The target is the head-to-tail stopper: MATTTPDRVTVQPAGAATCDVCQGRVDTSSTVTFADGTYSRRCSTHEDAKFDRAGVRRPLPATDIAPNTRVRLIGSQGYTGTFIRYYAPMPSGKRNVEVRWDRADVVMTVLETQIEAI

We start from this 74-residue minibinder: SSAEFDAMTREEMRRRARRELAEARRAVRETGSATLRRIYRSIRAFYLGGAYKVALEQLEEFEKYYRAIMRARQ

Folding the sequences together gives this model.
């Protein structure tokens, strides 16, 4: 539990996510990054800075998601798993990531933009 | 694009993903690319699991990668 809210650094559009303030599921969201190295996913209502004290804040990776981080598939239900690693960037600049998915105990790749830390 | 797929019904996404997955399978065979094969297998798994939008987004990136391979081999 934070006793003070760190200053926000960035607000970036993101895809479907669960709002870390209200737990509402939305198709479009924002990722708010804070100066203390944490971030929070917000629906349009809770993107407003007056809600920065509310909700869950998650640690940011230094540059990347750490191995063994629990992740979920954005935009689909029933897909949770454990992050394994990044692959080299594709020609588009985006990376595939390797995840061991719970539902079938199978390793499958997705785009780095299709997952989020739980 | 994600916005394009959000405008489609689930059944429309399924049909498109099925068609594009067949095209992707042929591209894997044509190129012999281990990377495209790995990506293809994961797209197919998501398609069979009903995650059609996820599959379609990956298919867009697959096609960009495929085109890059084909350009490099000219």
């Amino acid at each position: 539990m934070a006793t003070t809210t760190p200053d926000r650094v960035t607000v970036q559009p993101a895809g479907a996510a669960t709002c870390d303030v209200c737990q509402g599921r939305v198709d479009t969201s924002s990722t708010v990054t804070f100066a203390d190295g944490t971030y929070s996913r917000r629906c349009s209502t809770h993107e407003d800075a007056k809600f920065d004290r509310a909700g869950v804040r998650r640690p940011l990776p230094a540059t990347d998601i750490a191995p063994n981080t629990r992740v979920r598939l954005i935009g689909s239900q029933g897909y949770t798993g454990t992050f394994i690693r990044y692959y080299a960037p594709m020609p588009s600049g985006k990376r595939n990531v390797e995840v061991r998915w719970d539902r079938a105990d199978v390793v499958m790749t997705v785009l780095e933009t299709q997952i989020e830390a739980i | 694009s994600s916005a394009e797929f959000d405008a489609m019904t689930r059944e429309e996404m399924r049909r498109r993903a099925r068609r594009e997955l067949a095209e992707a399978r042929r591209a894997v065979r044509e190129t012999g690319s281990a990377t495209l094969r790995r990506i293809y297998r994961s797209i197919r798994a998501f398609y069979l699991g009903g995650a059609y939008k996820v599959a379609l987004e990956q298919l867009e990136e697959f096609e960009k990668y495929y085109r890059a391979i084909m350009r490099a081999r000219q």

Every structure and binding outcome here is a computed prediction, with no measurement behind it.

## Trial 1: Y65I

We begin on the binder's fourth helix with Y65I, which is predicted to destabilize the complex severely. Tyrosine rests against the target's M90 and P91, while isoleucine reaches only M90. Elsewhere, binder A68 leaves P91 and binder S42 loses a hydrogen bond to target T109, suggesting that the short, branched replacement changes how the binder sits.

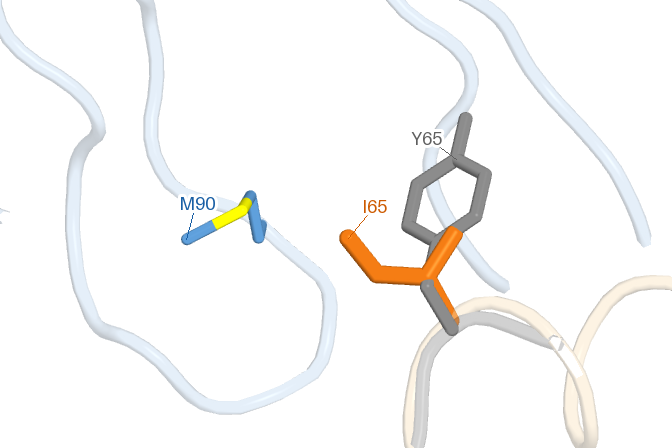
Y65I beside target M90, with the old side chain in gray, the new in orange and the target in blue. Dashes in these pictures mark polar contacts in a single prediction; the text goes by what most predictions agree on, which may be fewer bonds.

## Trial 2: I39L and S42M

On the third helix, I39L with S42M gives much lower predicted affinity. I39 only grazes the target's N96 and T109, but S42 hydrogen-bonds to both the backbone and side chain of T109. The variant has no reliable placement. Methionine may crowd that close approach, though we cannot separate the two substitutions.

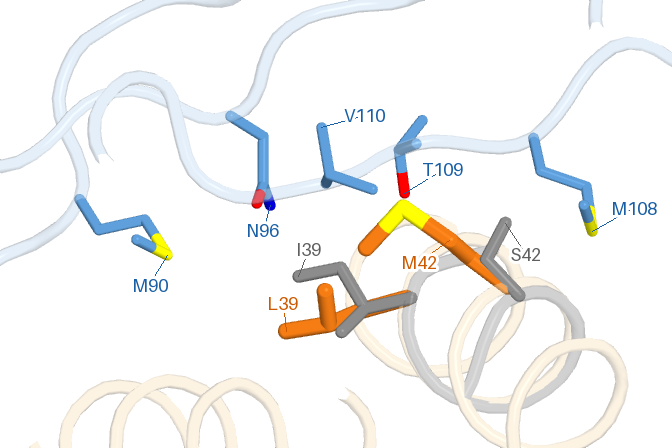
S42M and I39L, overlaid on the earlier pose near target N96, M108 and T109.

## Trial 3: E61I

Next is E61I, on the fourth helix, and it is predicted to bind far more weakly. The glutamate forms a salt bridge with target K94, hydrogen-bonds to S92 and lies against M90 and L111. Isoleucine can supply neither polar interaction, which probably explains why no convincing complex emerges.

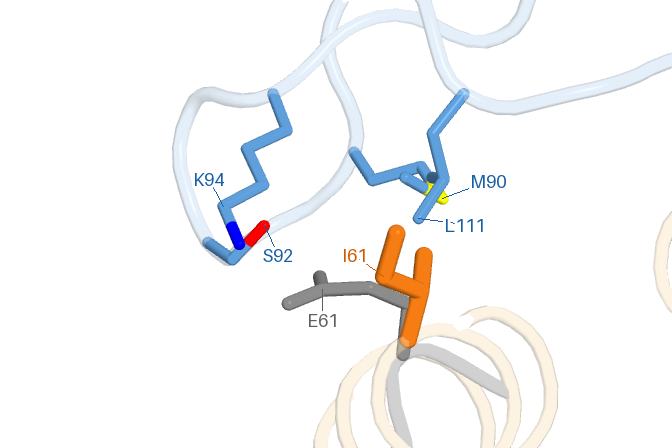
E61I, overlaid on the earlier pose among target M90, S92, K94 and L111.

## Trial 4: F46I and A68L

Pairing F46I with A68L is predicted to be very harmful. From the third helix, F46 nestles among the target's L73, Y79, W101, M108 and V110; from the fourth, A68 touches P91. The new pose is uncertain, but isoleucine could underfill that hydrophobic patch, or leucine could crowd the proline.

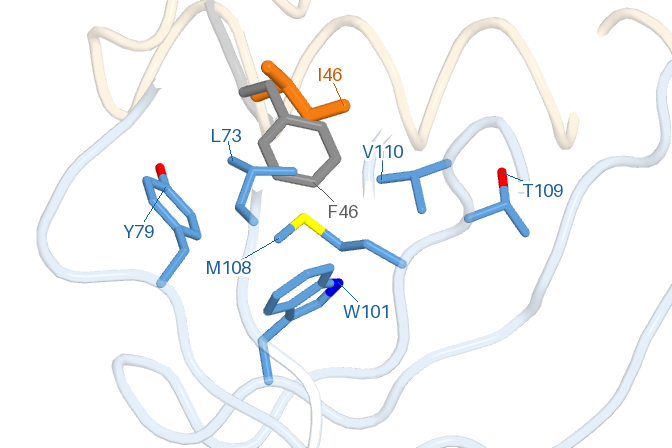
F46I, overlaid on the earlier pose near target L73, Y79, W101 and M108.

## Trial 5: R38Y

With R38Y, on the third helix, predicted affinity is essentially unchanged. Arginine leans on the target's Y87, whereas tyrosine leans on T109, so one contact seems to make up for the other. The starting design remains our template, the best so far and the base for the next substitution.

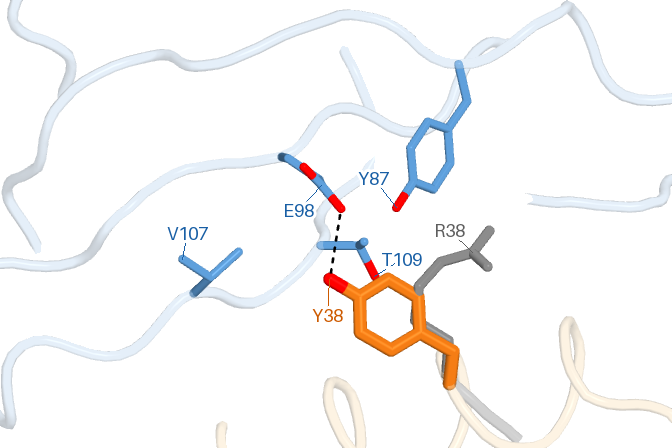
R38Y with target Y87, E98, V107 and T109.

## Trial 6: G49W and E61Q

Now take G49W with E61Q: predicted affinity decreases sharply. G49, on the third helix, scarcely reaches the target's Y79 and R103. Tryptophan adds considerable bulk there, while glutamine removes the charge that pairs with target K94. Either could be why the binder finds no clear position.

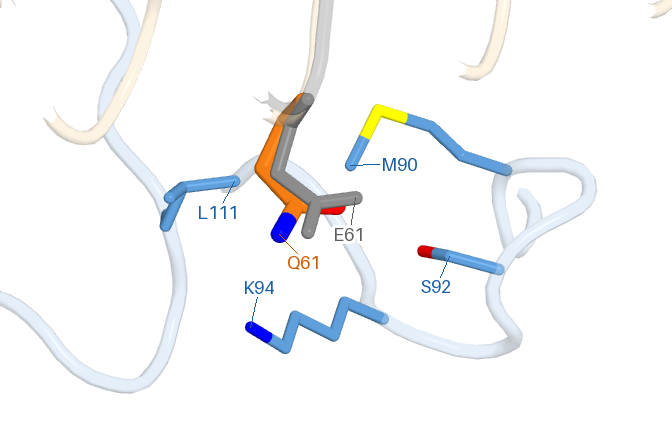
E61Q, overlaid on the earlier pose near target S92 and K94.

## Trial 7: V54P and E57A

V54P and E57A, both on the fourth helix, are predicted to destabilize the complex greatly. In the template, V54 touches target L73, and both its backbone and the E57 side chain hydrogen-bond to target Q114. We have no trustworthy new contacts, but proline may distort the helix, and alanine's side chain cannot hydrogen-bond.

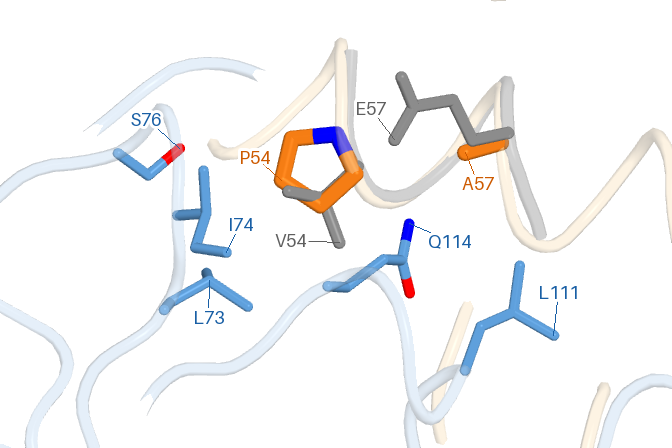
V54P and E57A, overlaid on the earlier pose near target L73 and Q114.

## Trial 8: E57M and Q58L

With E57M and Q58L, the binder is predicted to bind much more weakly. Both original fourth-helix residues hydrogen-bond to the target's Q114, and Q58 also lies against L111. The variant's placement is unresolved; perhaps giving up both polar partners of Q114 at once costs too much.

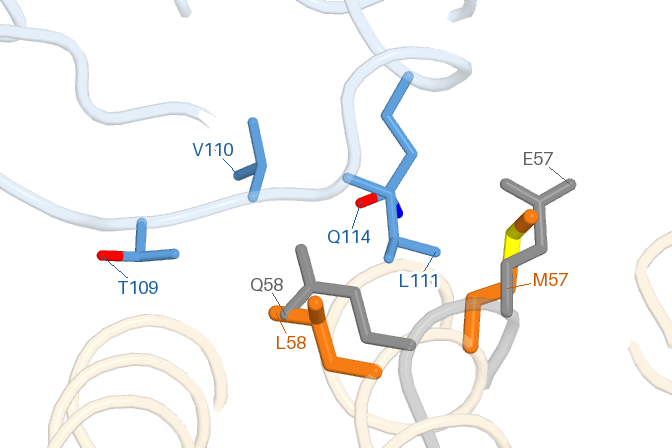
Q58L and E57M with target T109, V110, L111 and Q114.

## Trial 9: R38E and F46L

For R38E with F46L, predicted affinity is far lower. One substitution reverses the charge next to target Y87, and the other removes the aromatic ring beside target Y79 and W101. Leucine may fill that space poorly, but without a dependable pose or separate tests, the cause stays open.

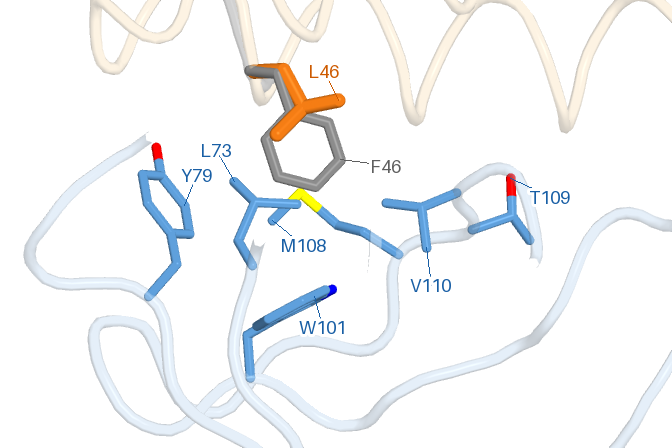
F46L, overlaid on the earlier pose near target Y79, W101 and V110.

## Trial 10: V54L and E61R

Combining V54L and E61R is predicted to be severely harmful. Leucine enlarges the side chain at target L73, and arginine puts a positive charge where glutamate pairs with target K94. Repulsion is a plausible contributor, although no settled pose is available to show it.

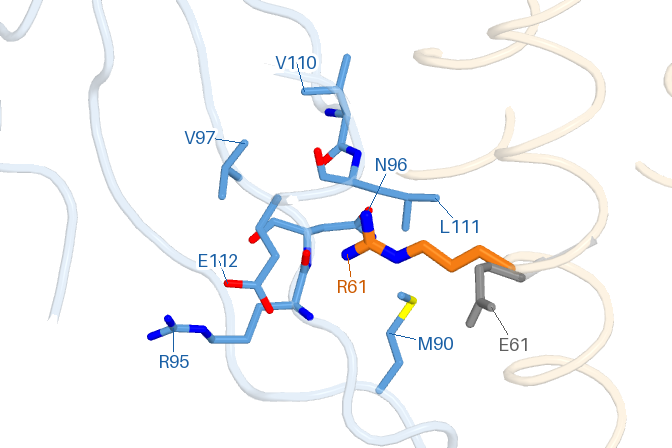
E61R, overlaid on the earlier pose near target M90, N96 and L111.

## Trial 11: E61D

What about E61D alone? Predicted affinity decreases steeply, and the binder cannot be placed with confidence. Aspartate keeps the charge but is one carbon shorter. We can infer that reach matters too, with glutamate long enough to meet the target's S92 and K94 while lying along M90 and L111.

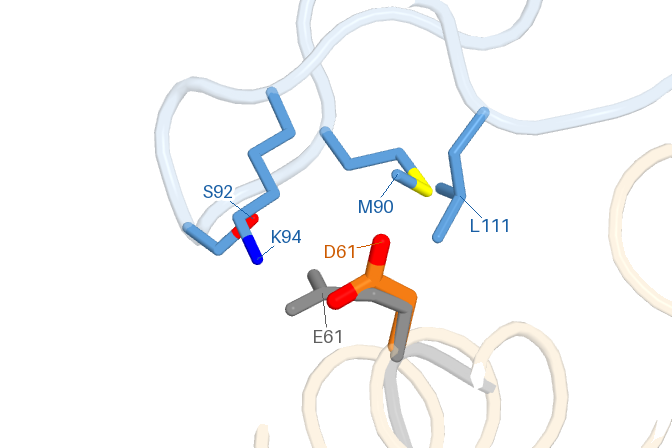
E61D, overlaid on the earlier pose among target M90, S92, K94 and L111.

## Trial 12: Q58M

Q58M is predicted to stabilize the complex. Methionine gives up the hydrogen bond to target Q114, keeps contact with L111 and adds V110. Meanwhile, binder R38 gains a hydrogen bond to target T109, and binder S42 loses its bond to that side chain while keeping the backbone one. A flexible, nonpolar side chain apparently suits this hydrophobic stretch of strand. We carry Q58M into the template.

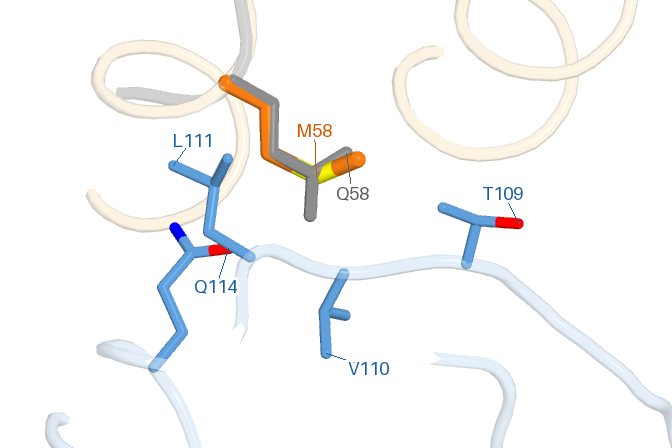
Q58M with target T109, V110, L111 and Q114.

## Trial 13: F46L and V54F

On this template, F46L with V54F is predicted to bind far more weakly. Both original residues touch target L73, so we are shrinking one neighbor and enlarging another. No credible pose results. Both F46L variants fare badly, hinting that the ring matters, though each carries a second change.

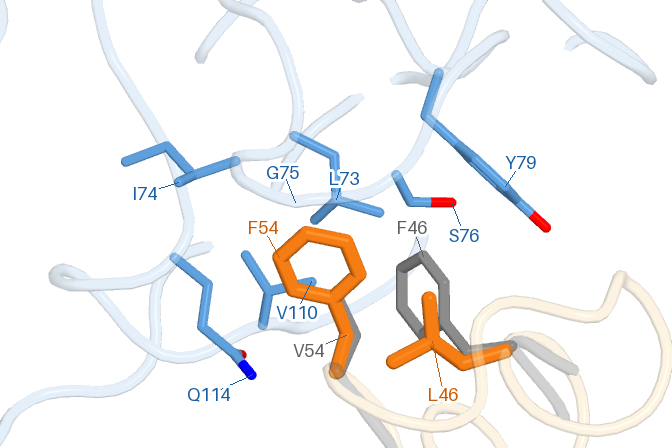
F46L and V54F, overlaid on the earlier pose near target L73, Y79 and Q114.

## Trial 14: S42H and Y65Q

S42H together with Y65Q lowers predicted affinity drastically. Histidine may be too large where serine meets the backbone of target T109, and polar glutamine may be a poor partner for target M90 and P91. The new arrangement is too uncertain to tell us which matters.

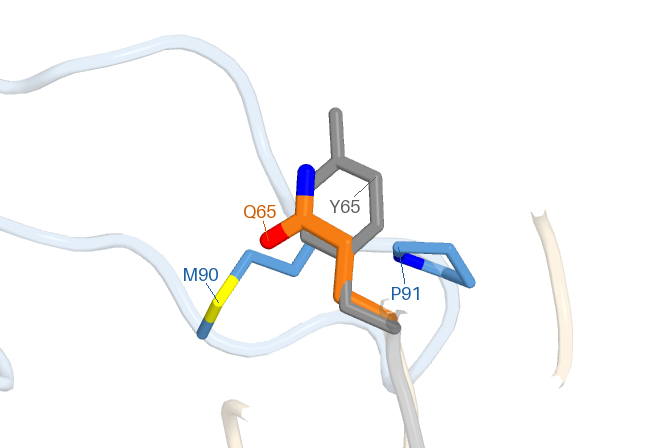
Y65Q, overlaid on the earlier pose beside target M90 and P91.

## Trial 15: E57K and M58T

We turn to E57K with M58T, a pair predicted to destabilize the complex strongly. Lysine reverses the charge of a residue that hydrogen-bonds to target Q114, and threonine probably lacks methionine's reach toward target V110 and L111. Again, there is no firm pose to inspect.

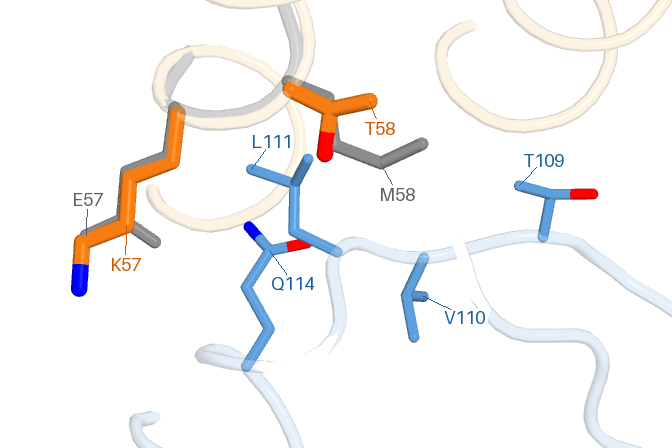
M58T and E57K, overlaid on the earlier pose near target V110, L111 and Q114.

## Trial 16: V54T and Y65L

With V54T and Y65L, predicted affinity increases. Threonine, shaped much like valine, preserves the contact with target L73 and the backbone hydrogen bond to Q114. Leucine loses target M90 but keeps P91, the reverse of isoleucine in the first trial. P91 may be the more useful partner, but these contacts do not explain the gain or assign it to either substitution. Both join the template.

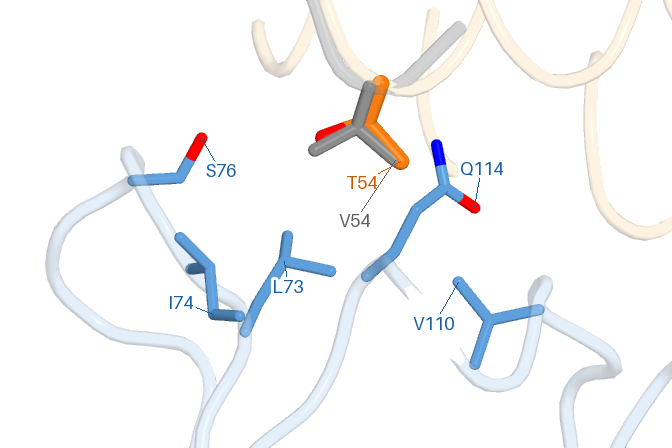
V54T with target L73, S76 and Q114.

## Trial 17: S42H and E57N

S42H, this time with E57N, is predicted to be highly harmful. Serine sits against the target's M108 and T109, whereas histidine lands on R103 and A104. Asparagine makes no lasting contact, binder T54 loses its bond to target Q114, and binder R38 lets go of target Y87 and T109. Such widespread losses suggest that the whole binder shifts.

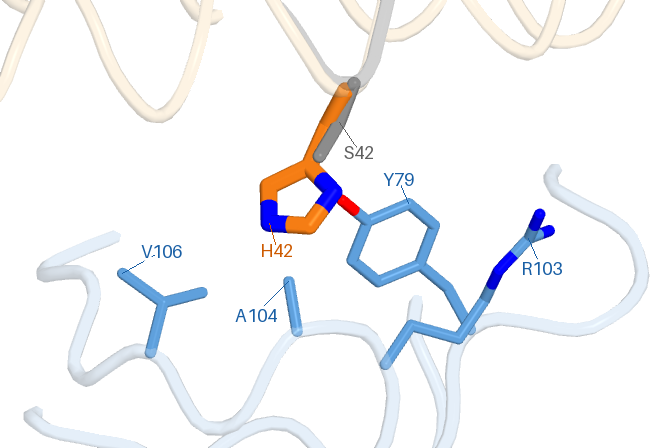
S42H with target Y79, R103, A104 and V106.

## Trial 18: F46Y and G49D

With F46Y and G49D, the binder is predicted to bind more tightly. Tyrosine stays against the target's Y79, M108 and V110, and trades packing with L73 and W101 for hydrogen bonds to W101 and the T109 backbone. Where glycine offers almost nothing, aspartate rests on target Y79, hydrogen-bonds to it and forms a salt bridge with R103. Binder M58 also picks up target T109. Both substitutions plausibly help by satisfying polar groups around the hydrophobic patch, and we keep both.

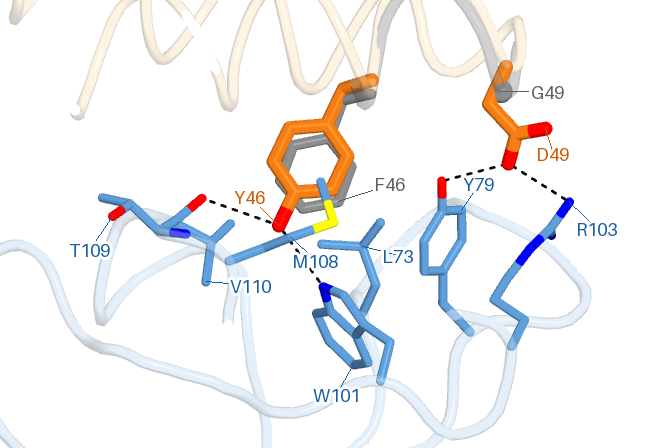
F46Y and G49D with target Y79, W101, R103 and T109.

## What this target wants

The best design carries F46Y, G49D, V54T, Q58M and Y65L. Its interface is confidently modelled, and its predicted affinity is far higher than at the start.

Here is its sequence: SSAEFDAMTREEMRRRARRELAEARRAVRETGSATLRRIYRSIRAYYLDGAYKTALEMLEEFEKLYRAIMRARQ

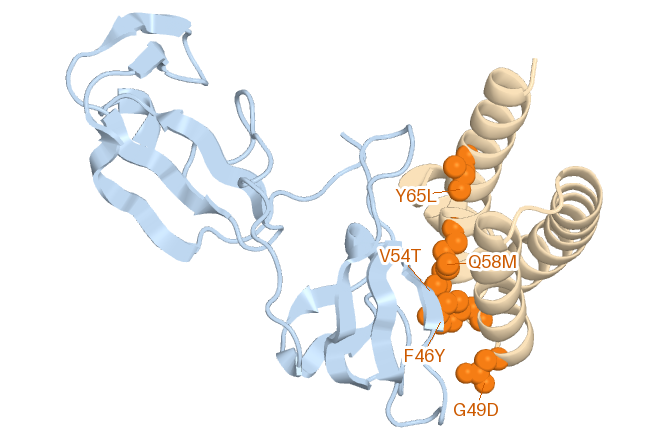
The final complex, with the target pale blue, the binder pale orange and the substituted side chains as orange spheres.

On the binder's third helix, the predictions favor an aromatic ring at 46, best as tyrosine paired with aspartate at 49, facing the target's Y79, W101 and R103. They also favor keeping a small hydrogen-bonding serine at 42, against target T109. Position 38 accepts arginine or tyrosine.

On the fourth helix, they favor glutamate at 61 for target S92 and K94, and flexible methionine at 58 along T109 to L111. Threonine at 54 and glutamate at 57 maintain the links to target Q114, while leucine at 65 and alanine at 68 cover P91.

The clearest things to avoid are isoleucine or aspartate at 61 and isoleucine at 65. Paired substitutions also warn, less directly, against bulk at 42, an aliphatic residue at 46, proline at 54 and replacing E57. Overall, the predictions favor close hydrophobic packing, edged by polar side chains with both the chemistry and the length to meet their partners.